# Nanobody mutations against a bacterial EthD domain-containing protein

Target, an EthD domain-containing protein: MARLLVMYRTPEDGTAFDRHYADTHIGLAAKMPGLRSYEISEGAVATPGGPADYRLVAILRFDDMAALKAALSSPEGQAAVEDVGRFATGGVDIYMFDDRPAQA

Starting nanobody, numbered sequentially along the chain: QLQLVESGGGLVQPGGSLRLSCEASGFKLSVLAMGWYRQAPGKQRELVAFIKRGGSTNYADSVKGRFTISRDNAKNTVYLQMNSLRPEDTAIYYCAANWSDDPDRPQYWGKGTPVTVSS

Predicted complex (target, then binder):
Amino acid sequence: MARLLVMYRTPEDGTAFDRHYADTHIGLAAKMPGLRSYEISEGAVATPGGPADYRLVAILRFDDMAALKAALSSPEGQAAVEDVGRFATGGVDIYMFDDRPAQA
Amino acid sequence: QLQLVESGGGLVQPGGSLRLSCEASGFKLSVLAMGWYRQAPGKQRELVAFIKRGGSTNYADSVKGRFTISRDNAKNTVYLQMNSLRPEDTAIYYCAANWSDDPDRPQYWGKGTPVTVSS
């Protein structure tokens, strides 16, 4: 499988962030072709030592890296990533990786 | 495939101005964070200016008030306006792009455009 990890840093306005994410961004991201699952953090993002400097973590699952890359290159994927600039005022970290069971 | 092409470098006297351009192809600039970096002879490459896809900017302390990063999404181009140039601004200037808002680890680089500031 392949995963897209999106970590949103603490924004200037958390209420505006949450509203835009819920009202607009989820709908754009959900349109990406080949998307198999879309999960987001609930409540505060933390470290073992206290709060993290992140508002929300999203994990999106695809069948493989080719499917993930195709989704990001699609008009739907580009629209979703463009939308990030409208609400992610604190910045964003975006990573992709293949995954397997650790004991494979 | 993303490609970045810089232009606008050259020779200029101290106190002068230059405008660097970086044209992107392969992706819309609106999906990327962009930056200008420079490398002087014998030194490590350093961040000059960074612009997030949402438009907020950061600058190196040495260039604040003198340099301005901007972008034109319609032309798919990032600019660096350099004013009040000093001999210590002499370097090769590189345009760079990143999917993350991480100025320390750009994923894509242009070939560079040389800037020389001398009397």

All structures and binding outcomes here are computed predictions, not measurements.

## Ser30Val, Arg53Thr and Trp99Leu

With Ser30Val, Arg53Thr and Trp99Leu, the nanobody is a far poorer predicted binder than the starting sequence, which remains the working design. Originally, Ser30 in CDR1 hydrogen-bonds to target Glu82, Arg53 in CDR2 lies against target Val84 and Gly85, and Trp99 in CDR3 rests on target Val81. The mutant has no reliable placement, and the three effects cannot be separated.

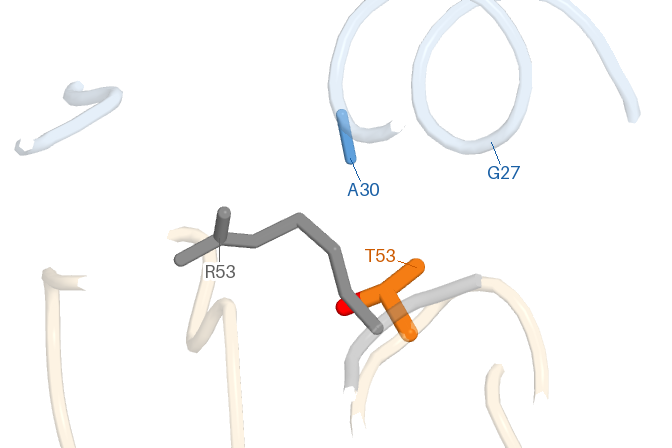
Arg53Thr near target Gly27 and Ala30, with the old binder overlaid on the new pose, the old side chain gray, the new one orange and target residues blue. In every panel, a dashed line is a polar contact in that particular model; the discussion ignores those that don't recur across predictions.

## Lys28Arg, Asn98Asp and Gln107Asp

Computed binding is essentially unchanged by Lys28Arg, Asn98Asp and Gln107Asp, so the design is not adopted. In CDR1, arginine preserves lysine's positive charge and its salt bridge to target Glu82. The two CDR3 positions make no lasting contact before or after.

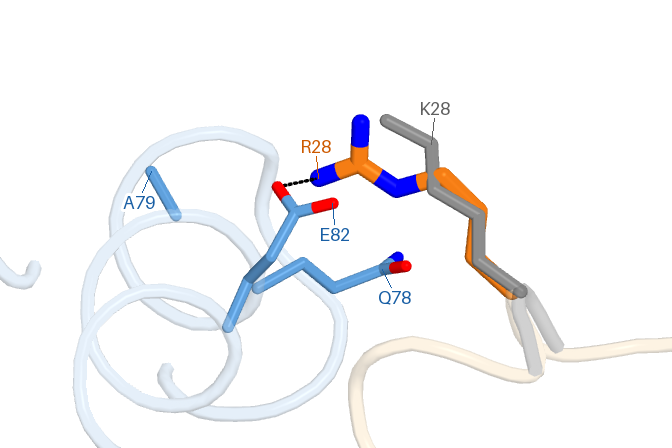
Lys28Arg with target Gln78, Ala79 and Glu82.

## Lys28Tyr, Arg53His and Asp101Ser

The design with Lys28Tyr, Arg53His and Asp101Ser is predicted to bind much more weakly. Tyrosine cannot supply the salt bridge to target Glu82, and histidine lacks arginine's reach. The original Asp101, in CDR3, sits against target Gly91 and hydrogen-bonds to target Arg9 and the Val92 backbone. The new contacts are uncertain.

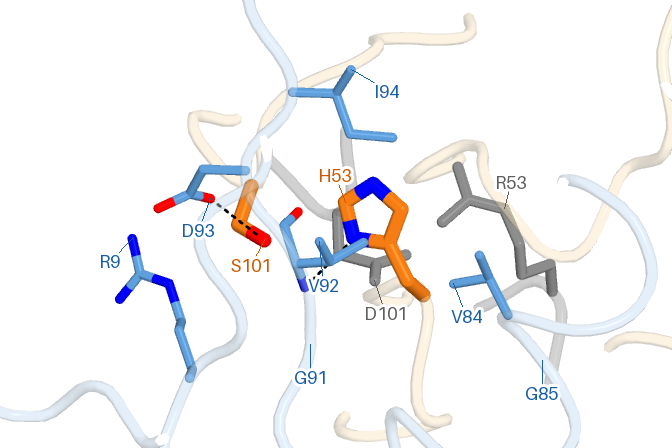
Asp101Ser and Arg53His with target Arg9, Val84, Gly85, Gly91 and Val92.

## Trp99Tyr

Trp99Tyr alone is computed to be strongly unfavorable. Tryptophan lies against target Val81, whereas the tyrosine design finds no well-defined pose. An aromatic ring is apparently insufficient, and the indole's size or shape may matter.

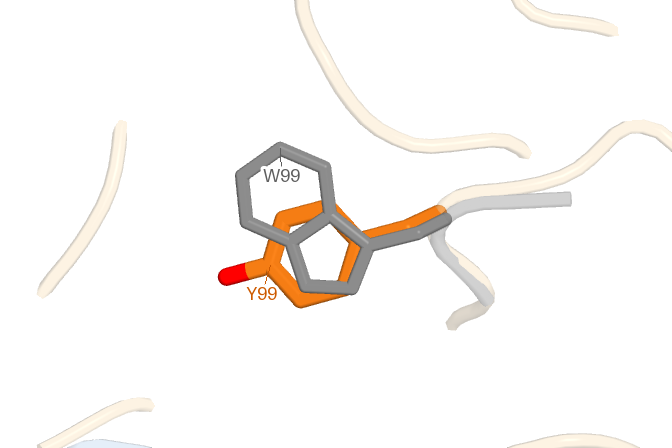
Trp99Tyr, old binder overlaid on the new pose, with no target residue near enough to draw.

## Lys52Arg, Arg53Tyr and Asp101Leu

Lys52Arg, Arg53Tyr and Asp101Leu send computed binding sharply down. They replace Lys52 in CDR2, which hydrogen-bonds to the backbone of target Gly90, along with Arg53 on the target helix and Asp101 beside the target strand. Leucine's side chain cannot form hydrogen bonds, but the unsettled model singles out no cause.

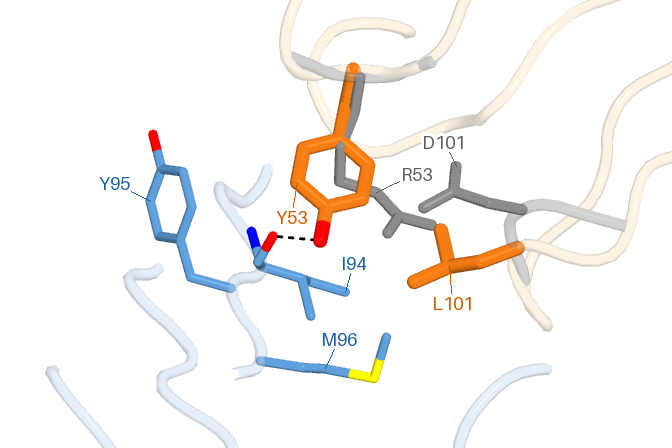
Arg53Tyr and Asp101Leu near target Ile94, Tyr95 and Met96, old binder overlaid on the new pose.

## Ser30His

Ser30His makes a much poorer predicted binder. Serine sits against target Glu82 and hydrogen-bonds to it. The mutant cannot be placed reliably, perhaps because a ring is too bulky for that close approach.

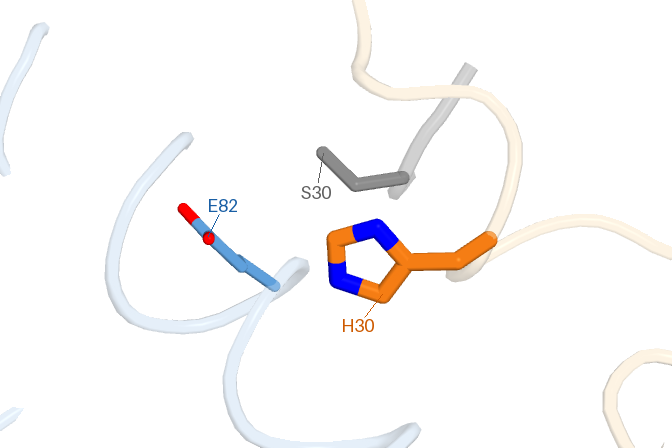
Ser30His with target Glu82.

## Lys28Tyr, Ser30Gln and Asp101Ile

With Lys28Tyr, Ser30Gln and Asp101Ile, the nanobody is predicted to bind more weakly. The polar partners of target Glu82 change, and a hydrophobic residue replaces the aspartate beside target Val92. No dependable structure emerges to explain why the drop is milder than with Ser30His alone.

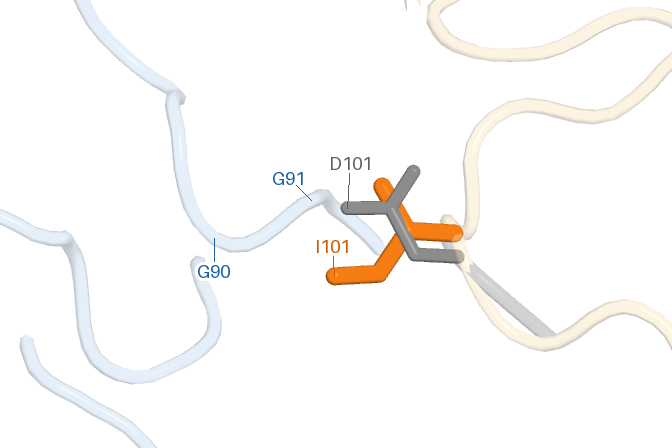
Asp101Ile near target Gly90 and Gly91, old binder overlaid on the new pose.

## Trp99Met

Computed binding falls steeply with Trp99Met. Methionine is hydrophobic, but its flexible chain probably cannot reproduce the broad, rigid surface that tryptophan offers target Val81. Its own contacts are unresolved.

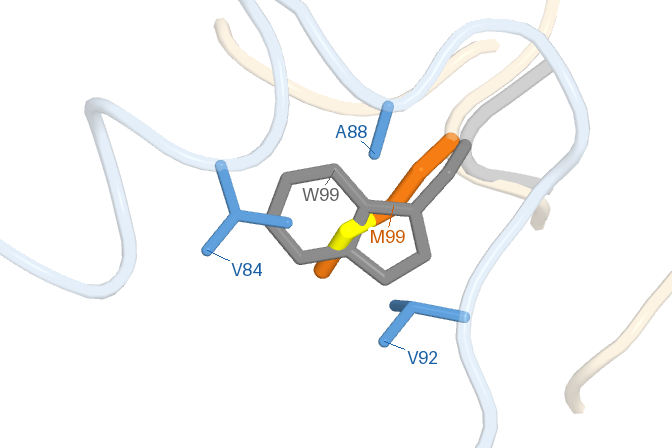
Trp99Met near target Val84, Ala88 and Val92, old binder overlaid on the new pose.

## Val31Asn

Val31Asn, in CDR1, is computed to be highly unfavorable. Valine nestles among Gln78, Val81 and Glu82 on the target helix. The mutant's position is uncertain, but a polar amide would likely pay a price for shedding water there.

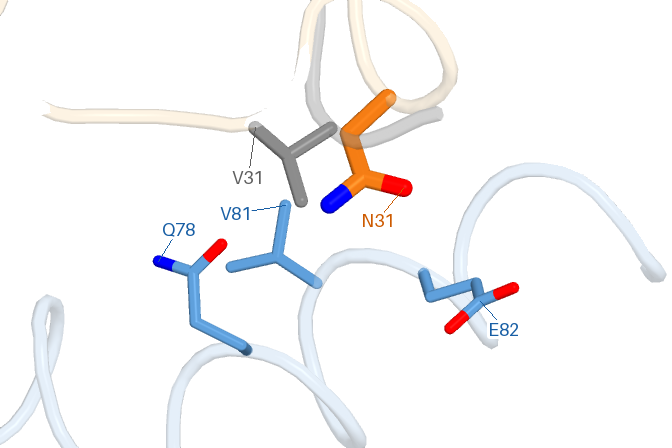
Val31Asn with target Gln78, Val81 and Glu82.

## Ser30Gly, Arg53Trp and Asp101Leu

Combining Ser30Gly, Arg53Trp and Asp101Leu gives a far poorer predicted binder. The hydroxyl beside target Glu82 disappears, a bulky ring replaces the arginine on target Val84 and Gly85, and the carboxylate near target Val92 is lost. Any of these could account for the poorly defined complex.

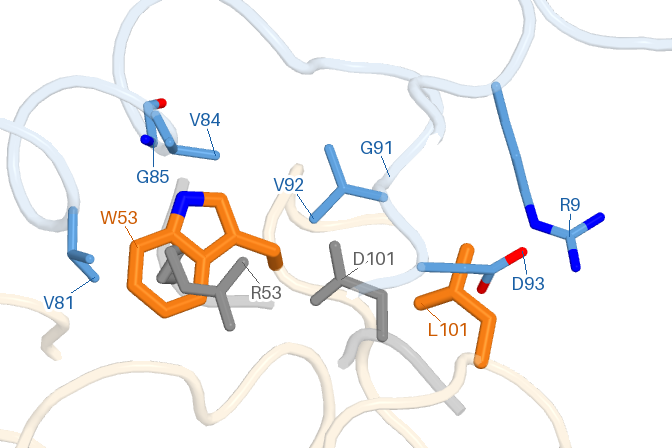
Asp101Leu and Arg53Trp with target Arg9, Val84, Gly85, Gly91 and Val92.

## Lys28Arg, Lys52Leu and Gln107Asp

The design with Lys28Arg, Lys52Leu and Gln107Asp is predicted to bind more tightly and becomes the working design. Arg28 keeps the salt bridge to target Glu82 and adds a backbone hydrogen bond to target Gln78. Leu52 gives up the bond to target Gly90 and, like Asp107, has no persistent contact.

Lys28Arg and Gln107Asp are neutral when paired with Asn98Asp, which suggests that adding Leu52 or retaining Asn98 matters. The contacts do not settle which.

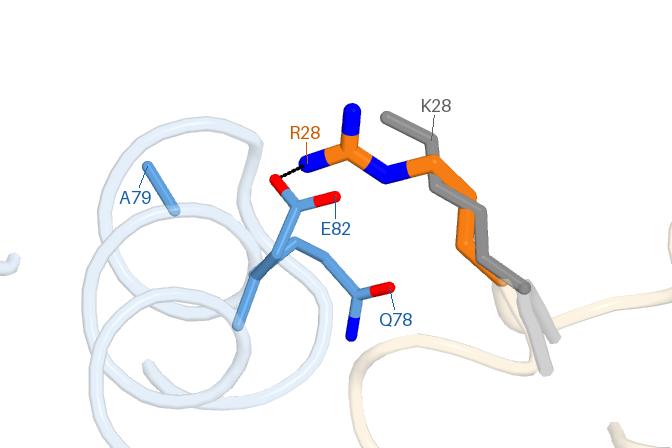
Lys28Arg with target Gln78, Ala79 and Glu82.

## Ser30Asp, Arg53Gly and Trp99Phe

Against the new working design, Ser30Asp, Arg53Gly and Trp99Phe lower computed binding greatly. Aspartate may repel target Glu82, glycine has no side chain to lay on target Val84, and phenylalanine offers target Val81 a smaller ring. Without a trustworthy pose, these remain possibilities.

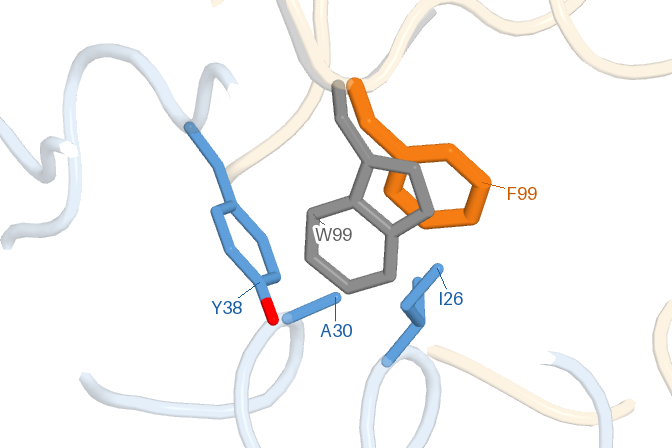
Trp99Phe near target Ile26, Ala30 and Tyr38, old binder overlaid on the new pose.

## Ser30Arg, Val31Phe and Trp99Val

Ser30Arg, Val31Phe and Trp99Val are together computed to be very unfavorable. Two small residues facing the target helix around Glu82 grow, while the large one on target Val81 shrinks. A shape mismatch is plausible, though the new contacts cannot be assigned.

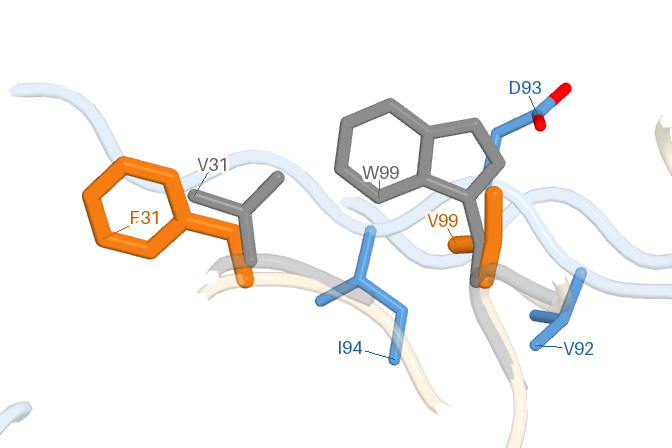
Val31Phe and Trp99Val near target Val92, Asp93 and Ile94, old binder overlaid on the new pose.

## Asp101Ser

With only Asp101Ser, the nanobody is predicted to bind far more weakly. Asp101 touches target Gly91 and Val92, and hydrogen-bonds to the Val92 backbone through both main chain and side chain. Serine retains the main-chain groups yet gives no settled complex, so the carboxylate's reach or charge probably matters.

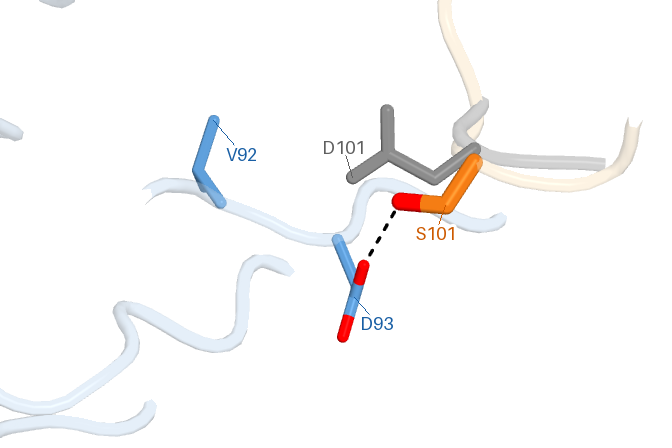
Asp101Ser near target Val92 and Asp93, old binder overlaid on the new pose.

## Arg28Met, Ser30Arg and Asp101Thr

Arg28Met, Ser30Arg and Asp101Thr yield a much poorer predicted binder. They remove the charge and the hydroxyl that engage target Glu82, plus the carboxylate at the target strand. A positive charge at position 30 does not rescue the combination, whose placement is unclear.

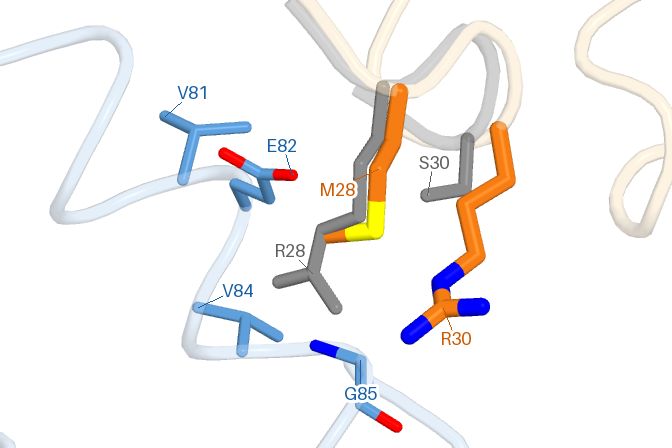
Arg28Met and Ser30Arg near target Val81, Glu82, Val84 and Gly85, old binder overlaid on the new pose.

## Gly54Tyr

Computed binding goes down with Gly54Tyr, in CDR2. Glycine only grazes target Gly85, while tyrosine reaches target Arg86 and Thr89, and binder Trp99 gains contact with target Ile94. The added contacts do not explain the decline, though the loop may need glycine's backbone freedom.

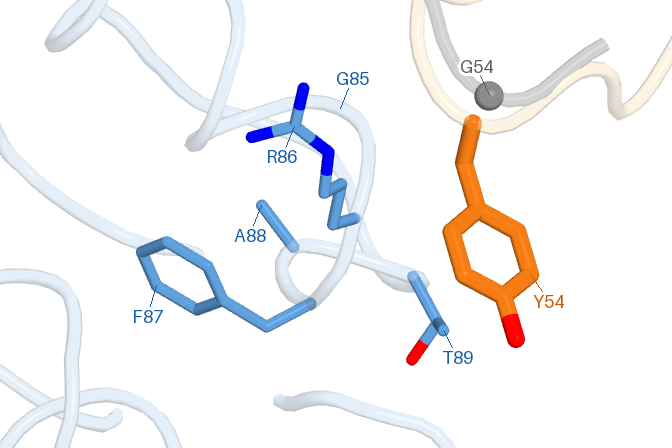
Gly54Tyr with target Gly85 through Thr89.

## Leu32Phe

Leu32Phe, in CDR1, makes a far better predicted binder and joins the working design. Neither side chain touches the target consistently. Elsewhere, binder Trp99 gains contact with target Leu72, and binder Val31 loses contact with target Glu82. The effect seems indirect, with the larger ring perhaps bracing the loops so that Trp99 covers more hydrophobic surface.

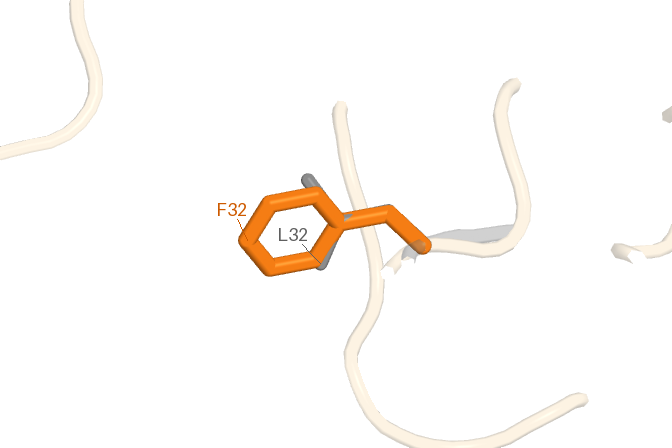
Leu32Phe, with no target residue near enough to draw.

## Phe27Leu, Ser30Gly and Gly54Arg

Phe27Leu, Ser30Gly and Gly54Arg bring computed binding far down. CDR1 loses the ring that rests on target Ser73 and Gln78 and the hydroxyl beside target Glu82, while CDR2 gains a long side chain near target Gly85. The model is too uncertain to apportion the loss.

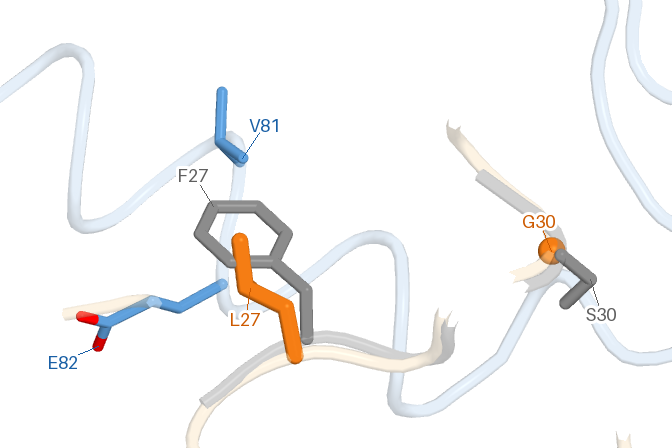
Phe27Leu and Ser30Gly near target Val81 and Glu82, old binder overlaid on the new pose.

## The resulting design

The best design carries Lys28Arg, Leu32Phe, Lys52Leu and Gln107Asp. It is predicted to bind far more tightly than the starting nanobody, with a confidently modelled interface.

Final sequence: QLQLVESGGGLVQPGGSLRLSCEASGFRLSVFAMGWYRQAPGKQRELVAFILRGGSTNYADSVKGRFTISRDNAKNTVYLQMNSLRPEDTAIYYCAANWSDDPDRPDYWGKGTPVTVSS

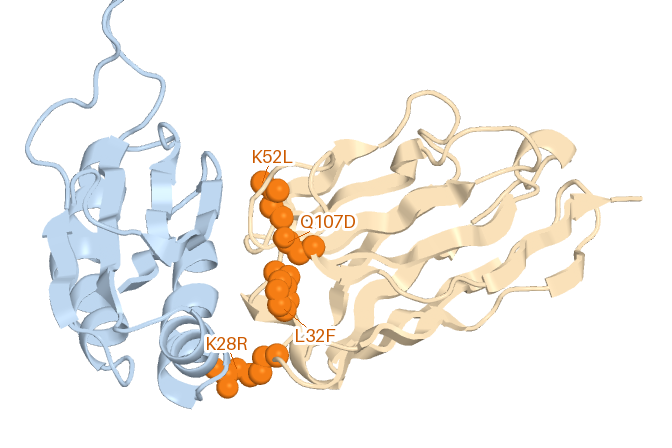
The final complex, with the target pale blue, the binder pale orange and side chains that differ from the start as orange spheres.

## What this target wants from a binder

Along the target's helical surface, the predictions favor a positive charge at binder position 28 and a small hydrogen-bonding serine at 30, both directed at target Glu82. They also favor a compact nonpolar valine at 31 and tryptophan at 99, which covers target Leu72 and Val81. Binder Phe27 and Arg53 add packing, although neither is tested alone.

At the target strand, the predictions favor aspartate at binder position 101, bonded to the backbone of target Val92. Its untested neighbor Ser100 touches target Asp93 and bonds to the Ile94 backbone.

Away from direct contact, phenylalanine at binder position 32 is strongly favored, while Arg28, Leu52 and Asp107 are supported only as a set. The predictions argue against smaller substitutes for Trp99, histidine at 30, a polar amide at 31, tyrosine at 54 and loss of the carboxylate at 101.